# Shaping a nanobody against the small subunit of nitrite reductase

The target is the small subunit of a bacterial NAD(P)H-dependent nitrite reductase, and the binder is a 123-residue nanobody.

Target sequence: MSQDWQALCLRRDLVAHSGVVAWLDGQQIALFYLPEDEAVYAVGNRDPRSGANVIGRGILGRMAGELVVASPLYKQHFRLRDGSCVEQPAEHLPAWPARLNGETVEVCFTA

Starting nanobody: QLQLQESGPGLVKPSETLSLTCTVSGGSVNSEGTYNGWIRQPPGKGLEWIGHIYDSGSTNYNPSLENRVTISVDTSKNQFSLKLSSVTAADTAVYYCARVEFISSGREARRYRGQGTLVTVSS

Modelled complex:
Amino acid sequence: MSQDWQALCLRRDLVAHSGVVAWLDGQQIALFYLPEDEAVYAVGNRDPRSGANVIGRGILGRMAGELVVASPLYKQHFRLRDGSCVEQPAEHLPAWPARLNGETVEVCFTA
Amino acid sequence: QLQLQESGPGLVKPSETLSLTCTVSGGSVNSEGTYNGWIRQPPGKGLEWIGHIYDSGSTNYNPSLENRVTISVDTSKNQFSLKLSSVTAADTAVYYCARVEFISSGREARRYRGQGTLVTVSS
């Protein structure tokens, strides 16, 4: 099974320590960029509690050593590694591997 | 109505350099927020990405091919090109030129591909 890396945007579209939103296959993907680590994280933009597309506007932080994003609406925190919610185990964001490849920001869709 | 059209020889001898050109019509080859490149499909196999060149002029090549690949742009002719050196029978494939445009602040990609041209490597 081959991995399917797909282009979302250019590196220069990213904002350091912040989220931006990209479109792929009718979905909004929130991309969070930590330039000191050359790391980009991809999670769904839709807040599962409210249904609003706001996660990309969330503020980054750390909880118990893990990188999280705080939802702007309800203060719940989602882990950027896997999309799991700290406060509500039943709530999840989809999460995808993401990378910087040359000037391209890519996300990997695996089954 | 942007269109891409491949051109170049359909037959290349082993050890020689495969050289293809893609002509862009209905748009500029080096528009801001774009890249242009090449993919190929060997007979009976899936698509293989070869590489692309960004509007900045920097390149990104498939690591398995990067020692043999050069992609370049000629803005005066509104064309971009592929050179693949030291070819063997394994390089026989349908070659497509391809382009990605990233549309403004919406961060949405628009993809274009040519009709493809068969290149056979044979003595």
């Amino acid at each position: 099974m081959s991995q399917d890396w797909q282009a979302l945007c250019l590196r220069r579209d990213l904002v350091a320590h912040s989220g931006v939103v990209a479109w792929l296959d009718g979905q909004q993907i929130a991309l969070f960029y930590l330039p000191e680590d050359e790391a980009v994280y991809a999670v769904g933009n839709r807040d599962p509690r409210s249904g609003a597309n706001v996660i990309g506007r969330g503020i980054l932080g750390r909880m118990a050593g893990e990188l999280v994003v705080a939802s702007p609406l309800y203060k719940q925190h989602f882990r950027l590694r896997d999309g799991s919610c700290v406060e509500q185990p039943a709530e999840h964001l989809p999460a995808w591997p993401a990378r910087l490849n040359g000037e391209t920001v890519e996300v990997c869709f695996t089954a | 109505q942007l269109q891409l059209q491949e051109s170049g020889p359909g037959l290349v001898k082993p050890s020689e350099t495969l050289s293809l050109t893609c002509t862009v019509s209905g748009g500029s080859v080096n528009s801001e927020g774009t890249y242009n490149g090449w993919i190929r499909q060997p007979p009976g196999k899936g698509l293989e990405w070869i590489g692309h060149i960004y509007d900045s002029g920097s390149t990104n090549y498939n690591p398995s091919l990067e020692n043999r690949v050069t992609i370049s742009v000629d803005t005066s002719k509104n064309q971009f090109s592929l050179k693949l050196s030291s070819v063997t029978a394994a390089d026989t494939a349908v070659y497509y030129c391809a382009r990605v445009e990233f549309i403004s602040s919406g961060r949405e990609a628009r993809r274009y591909r040519g009709q493809g041209t068969l290149v056979t490597v044979s003595s």

The site on the target centres on strand residues Gln6 to Leu10, Val20 to Leu24, Asn101 and Thr104, together with helical Arg12 and Asp13 and loop residues such as Asp25 and Glu103. Numbering runs sequentially along each chain and follows no antibody scheme.

All structures and binding effects here are computed, not measured. Each design modifies the incumbent, the best design so far, and is compared with it.

## 1. S56R+N60P

In the binder's CDR2, Ser56 hydrogen-bonds to target Glu103, and Asn60 to the side chain and backbone of target Asn101. In this variant, predicted recognition is far poorer than at the start. No reliable pose emerges. Proline cannot donate asparagine's hydrogen bonds and arginine may be too bulky, so either could be responsible.

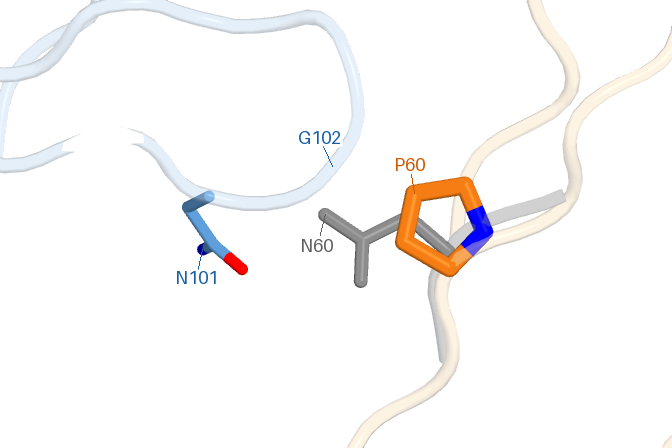
N60P overlaid on the earlier pose by target Asn101 and Gly102, with the old side chain gray, the new one orange and target residues blue. Only one of the repeated predictions is pictured each time, with dashes for its possible hydrogen bonds; the text counts only contacts that most of the models share.

## 2. G33D

Gly33 in CDR1 only grazes target Leu10 and Arg12. G33D gives a far better predicted binder and becomes the incumbent.

Asp33 packs against target Leu10 and forms a salt bridge with Arg12, a charge pairing that probably drives the gain. Elsewhere, binder Phe102 gains contact with target Thr104, and binder Arg107 with target Val21. Binder Tyr54 leaves target Leu10, while target Glu103 loses both its hydrogen bond to binder Ser56 and its closeness to the like-charged binder Asp55.

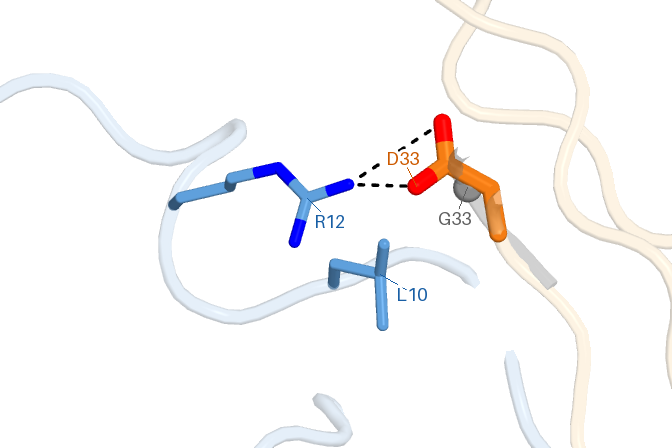
G33D with target Leu10 and Arg12.

## 3. F102M

Phe102 in CDR3 lies against target Ala7, Leu8, Cys9, Leu10 and Thor104. With methionine, computed binding decreases sharply. The complex cannot be modelled with confidence, which suggests that a flexible chain is a poor substitute for a flat ring on this largely nonpolar patch.

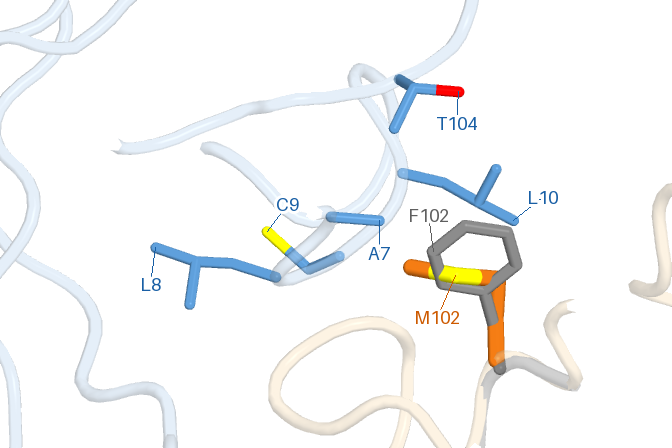
F102M overlaid on the earlier pose, with target Ala7 to Leu10 and Thr104.

## 4. Y54R+R111T

Binder Tyr54 rests on target Glu103 and hydrogen-bonds to its backbone and to both backbone and side chain of Thr104. Binder Arg111 hydrogen-bonds to target Gln6. The prediction is a large regression from the incumbent. No dependable pose results, and disruption at either position could explain it.

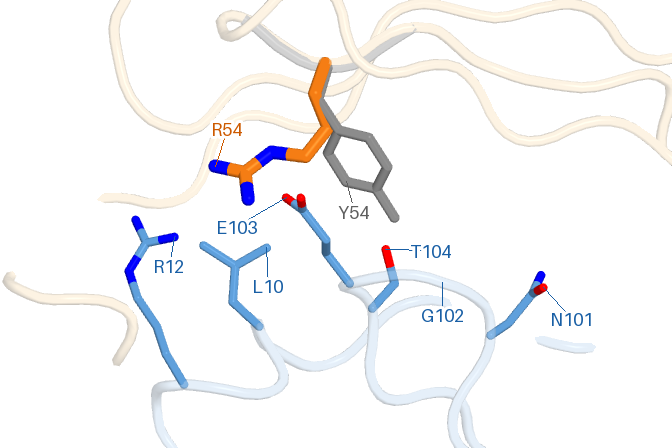
Y54R overlaid on the earlier pose, with target Leu10, Arg12 and Asn101 to Thr104.

## 5. I103L

Ile103 in CDR3 has no lasting contact with the target. The affinity expected with leucine trails the incumbent's by far, and the binder's placement becomes uncertain. Contacts do not explain this, though isoleucine's branch near the backbone may help shape the loop.

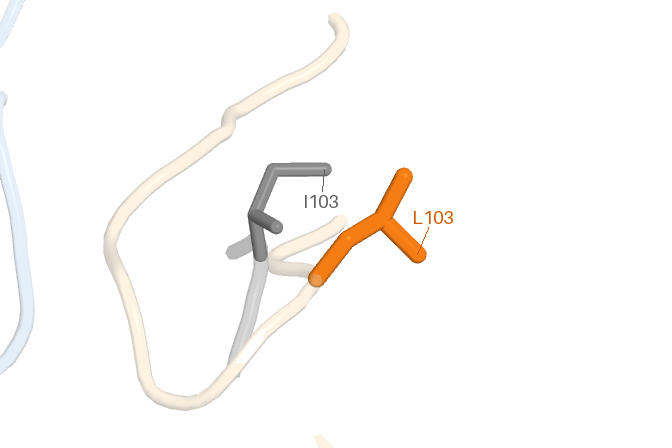
I103L overlaid on the earlier pose, with no target residue near enough to draw.

## 6. V100M

Val100 in CDR3 packs against target Ala7. In the V100M variant, modelled recognition is far poorer than in the incumbent. There is no trustworthy pose, perhaps because the longer methionine overfills a space suited to valine.

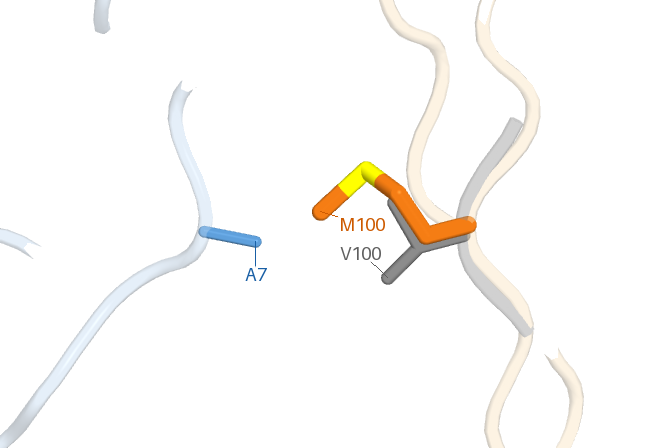
V100M overlaid on the earlier pose beside target Ala7.

## 7. Y54K

This change alters binder Tyr54 alone, the hydrogen-bonding partner of target Glu103 and Thor104. Y54K yields a far worse predicted binder, with no convincing pose. Lysine might seem to suit a nearby glutamate, but charge apparently cannot replace a rigid ring with a well-placed hydroxyl.

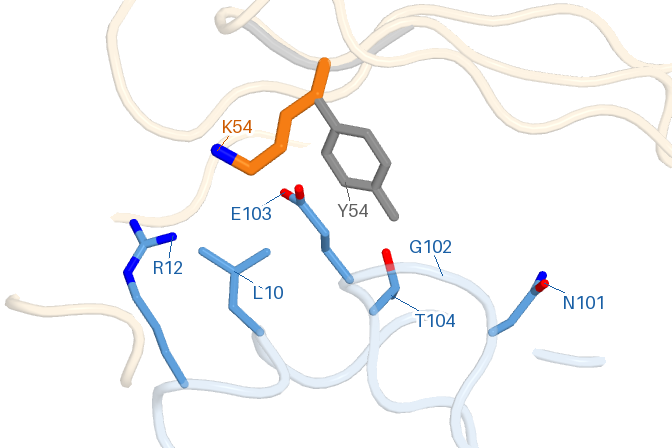
Y54K overlaid on the earlier pose, with target Leu10, Arg12 and Asn101 to Thr104.

## 8. F102I

Isoleucine replaces binder Phe102, which covers target Ala7 to Leu10 and Thor104. Computed binding falls steeply, and the pose is unresolved. Taken with F102M, this implies that hydrophobicity is not enough and that the ring's shape matters.

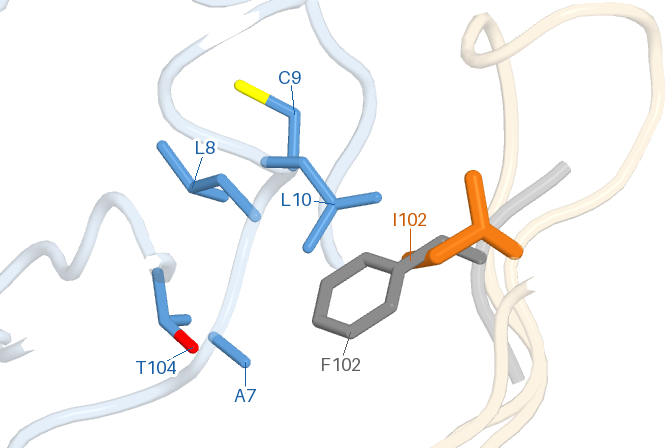
F102I overlaid on the earlier pose, with target Ala7 to Leu10 and Thr104.

## 9. S104R

Ser104 in CDR3 makes no consistent target contact. S104R is a predicted improvement on the incumbent and is carried forward with G33D.

The new arginine reaches target Leu10, Arg12 and Asp13, forming a salt bridge with Asp13. It also brings positive charge close to target Arg12, but the added packing and ion pair seem to outweigh that repulsion.

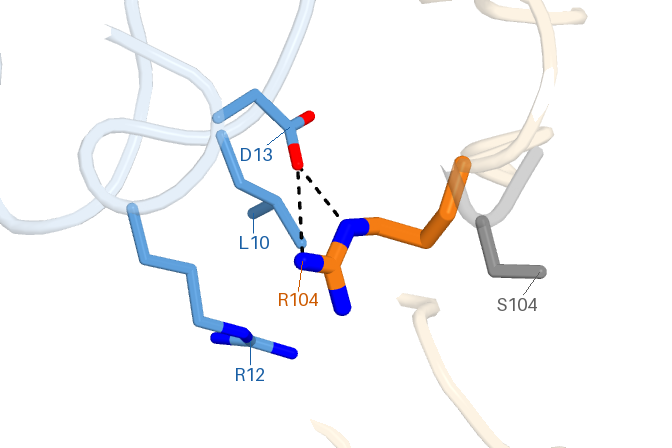
S104R with target Leu10, Arg12 and Asp13.

## 10. D33F

Binder Asp33 holds a salt bridge with target Arg12. With phenylalanine, predicted affinity falls far short of the incumbent's. No firm pose is found. Since both glycine and phenylalanine fare poorly here, aspartate's advantage probably lies in its charge more than its bulk.

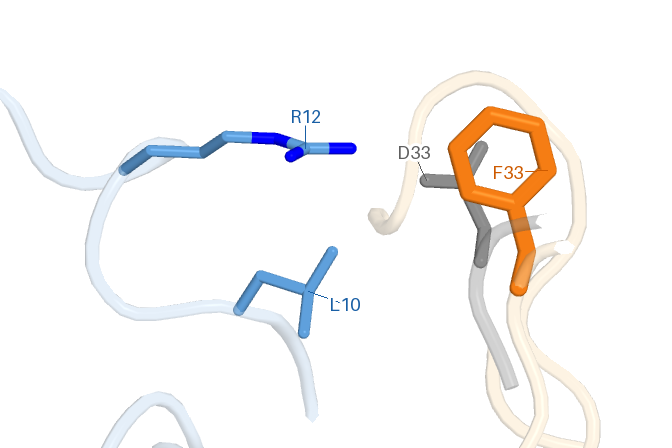
D33F with target Leu10 and Arg12.

## 11. Y35L+V100L

Tyr35 in CDR1 brushes target Ala7 and Thr104, and binder Val100 sits against the same alanine. In the double variant, predicted recognition is far poorer. The binding geometry is uncertain. Both leucines could disturb packing around target Ala7, and their effects cannot be separated.

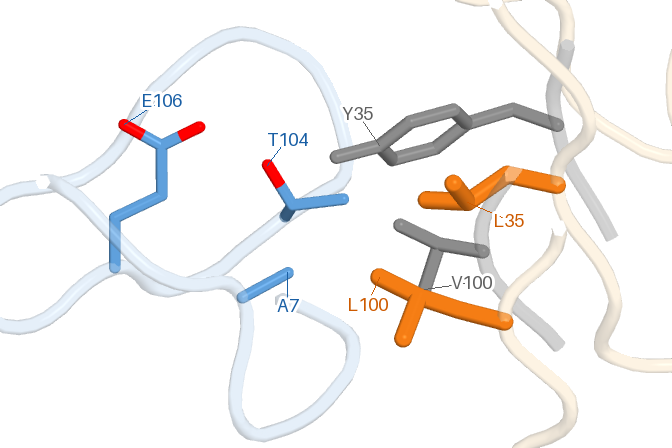
Y35L+V100L with target Ala7, Thr104 and Glu106.

## 12. H52A+A109Y

His52 in CDR2 lightly touches target Thr104, while Ala109 in CDR3 rests on target Ala7. The pair makes a far worse binder by computation, without a reliable pose. Tyrosine may crowd the target strand, or removing histidine may leave a gap.

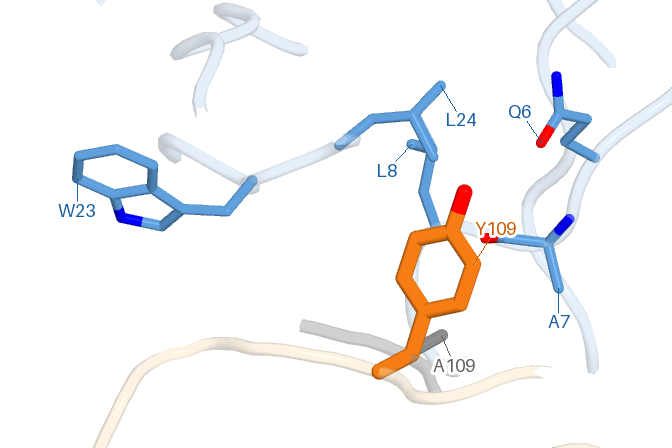
A109Y overlaid on the earlier pose, with target Gln6 to Leu8, Trp23 and Leu24.

## 13. Y35M+E108L

Binder Tyr35 skims target Ala7 and Thr104, and Glu108 in CDR3 leans on target Trp23. Predicted binding decreases. Met35 now packs against target Thr104, but Leu108 only grazes target Leu8 and Trp23. The cost may come from losing the tyrosine ring or from a poorly fitting leucine.

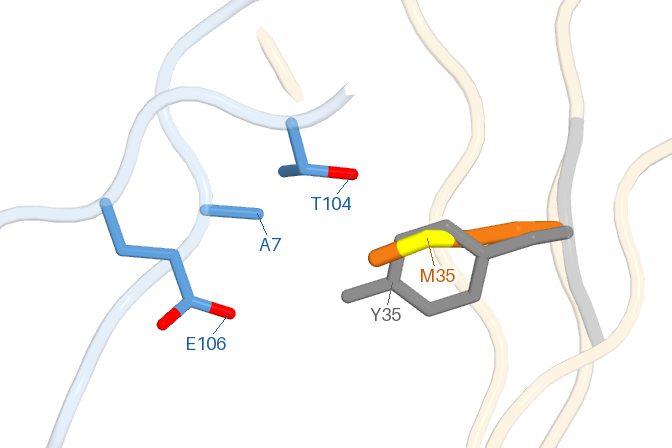
Y35M with target Ala7, Thr104 and Glu106.

## 14. Y35L+R107Y

Binder Tyr35 has only marginal contact with target Ala7 and Thr104. Arg107 in CDR3 lies along target Cys9, Asp13 and Val20 to Ala22, hydrogen-bonds to the Val21 backbone, and pairs backbone to backbone with Trp23. This design is a large predicted regression, with no secure pose. Tyrosine probably cannot reproduce arginine's interactions, although Y35L also appears in design 11 and may contribute.

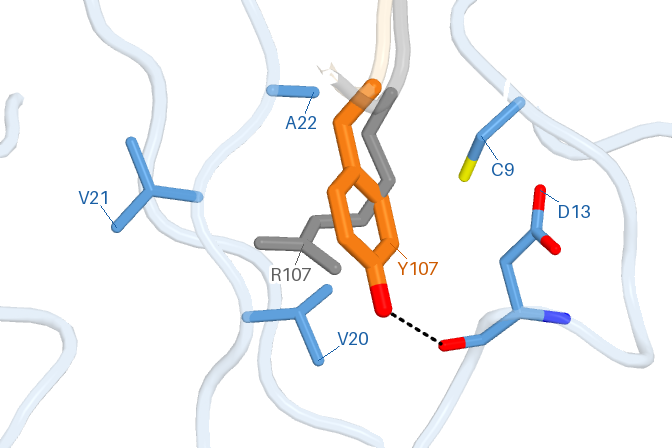
R107Y with target Cys9, Asp13 and Val20 to Ala22.

## 15. Y54K

Binder Tyr54, still bonded to target Glu103 and Thor104, again becomes lysine, now with S104R present. Expected affinity lags far behind the incumbent's. The pose is again undetermined, so the added CDR3 contacts apparently cannot make up for the tyrosine.

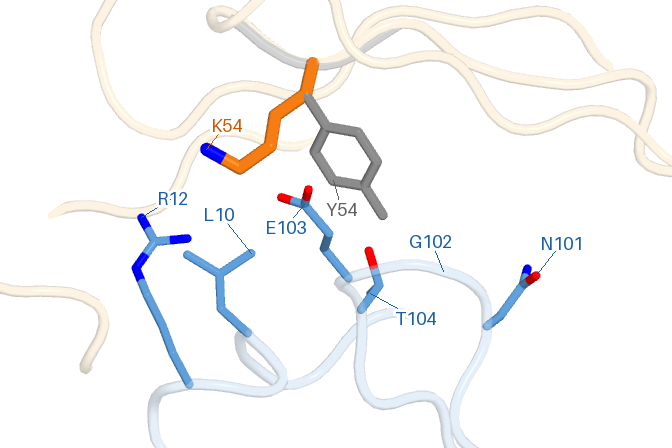
Y54K overlaid on the earlier pose, with target Leu10, Arg12 and Asn101 to Thr104.

## 16. R104G+R111Y

In the incumbent, binder Arg104 and Arg111 form salt bridges with target Asp13 and Asp25, respectively. Modelled recognition is far poorer in this variant, and no credible pose remains. Losing both ion pairs is a plausible cause, though each one's share is unknown.

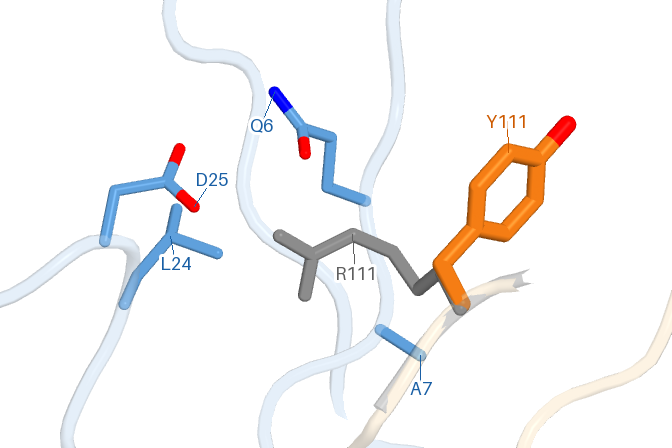
R111Y overlaid on the earlier pose, with target Gln6, Ala7, Leu24 and Asp25.

## 17. G106I+E108S

Gly106 in CDR3 just reaches target Val21, Ala22 and Trp23, while binder Glu108 packs against that tryptophan. The result is a better predicted binder, and both changes join the incumbent.

Ile106 touches the same residues just as lightly, and Ser108 only brushes target Leu8 and Trp23, so contacts do not account for the gain. Replacing glycine may stiffen the loop, or dropping a negative charge may suit this acidic target. Neither change is tested alone.

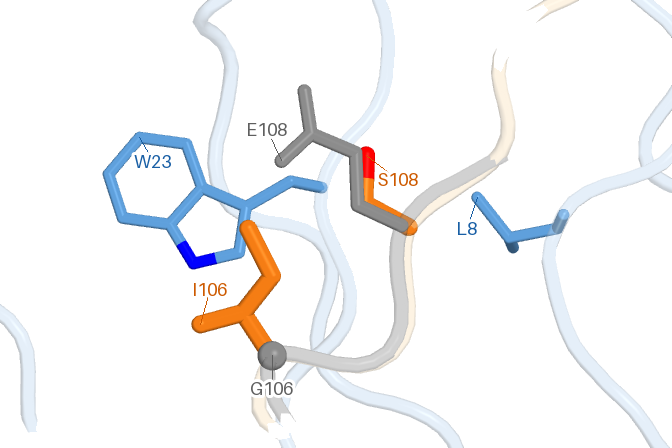
G106I+E108S with target Leu8 and Trp23.

## 18. D33E+R104K

Binder Asp33 pairs with target Arg12, and binder Arg104 with target Asp13. Both changes preserve charge. Computed binding decreases. Glu33 keeps the salt bridge, but Lys104 has no persistent target contact. This points to the loss of arginine's broad guanidinium group, though the longer glutamate may also carry a cost.

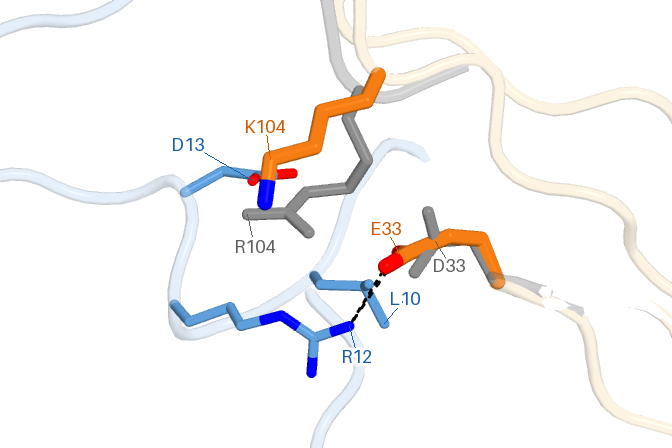
D33E+R104K with target Leu10, Arg12 and Asp13.

## 19. Y35K+Y54D

Binder Tyr35 grazes target Ala7 and Thr104, while binder Tyr54 hydrogen-bonds to target Glu103 and Thor104. The prediction is a large step back from the incumbent. Lys35 scarcely meets target Leu10 and Thr104, Asp54 holds no stable contact, and binder Asn60 loses its bond to the backbone of target Asn101. Aspartate is probably too short and may be repelled by target Glu103, while lysine may add its own penalty.

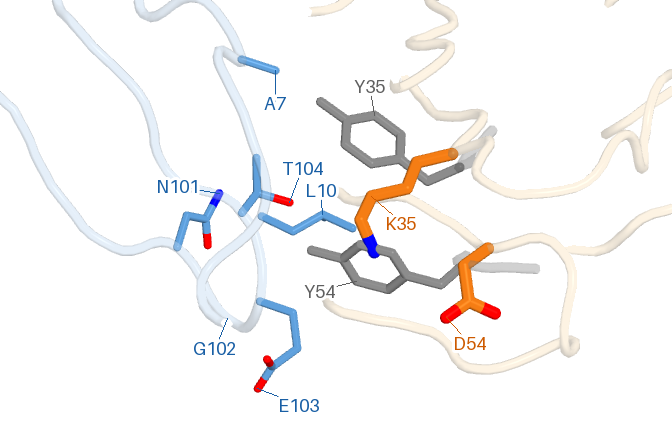
Y35K+Y54D with target Ala7, Leu10 and Asn101 to Thr104.

## What the target wants

The best overall is design 17, carrying G33D+S104R+G106I+E108S. It is predicted to bind far better than the start, and its interface is modelled with confidence.

Final nanobody: QLQLQESGPGLVKPSETLSLTCTVSGGSVNSEDTYNGWIRQPPGKGLEWIGHIYDSGSTNYNPSLENRVTISVDTSKNQFSLKLSSVTAADTAVYYCARVEFIRSIRSARRYRGQGTLVTVSS

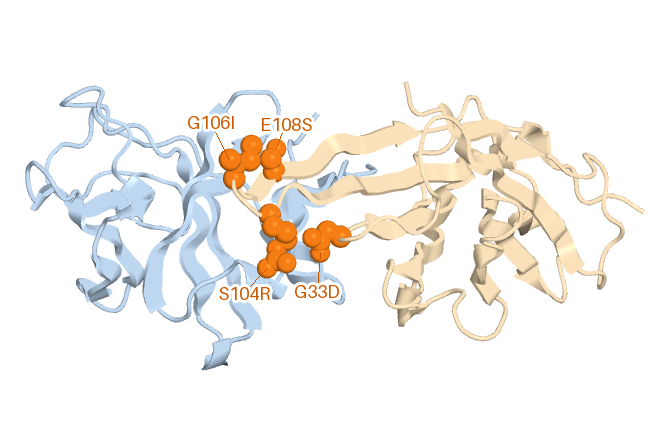
The final complex, with the target pale blue, the binder pale orange and side chains that differ from the start as orange spheres.

The predictions favor two aromatic anchors on the binder: Phe102 on the target's Ala7 to Leu10 strand, and Tyr54 hydrogen-bonded to target Glu103 and Thor104. Nearby, they prefer a compact valine at binder position 100 and isoleucine at 103, even though the latter makes no stable contact.

They also favor complementary charges, with binder Asp33 facing target Arg12 and binder Arg104 facing target Asp13. Binder Arg107 along target Val20 to Trp23, Arg111 at target Asp25, and Asn60 and framework Trp49 at target Asn101 complete the modelled interface, though none is tested alone. Binder Ile106 and Ser108 are favored as a pair.

The predictions argue against aliphatic replacements for binder Phe102, charged replacements for Tyr54, and extra bulk at Val100. Every design that replaces binder Tyr35 also loses ground, though always alongside another change. Even conservative substitutions deserve caution, because this site appears to select for shape as well as charge.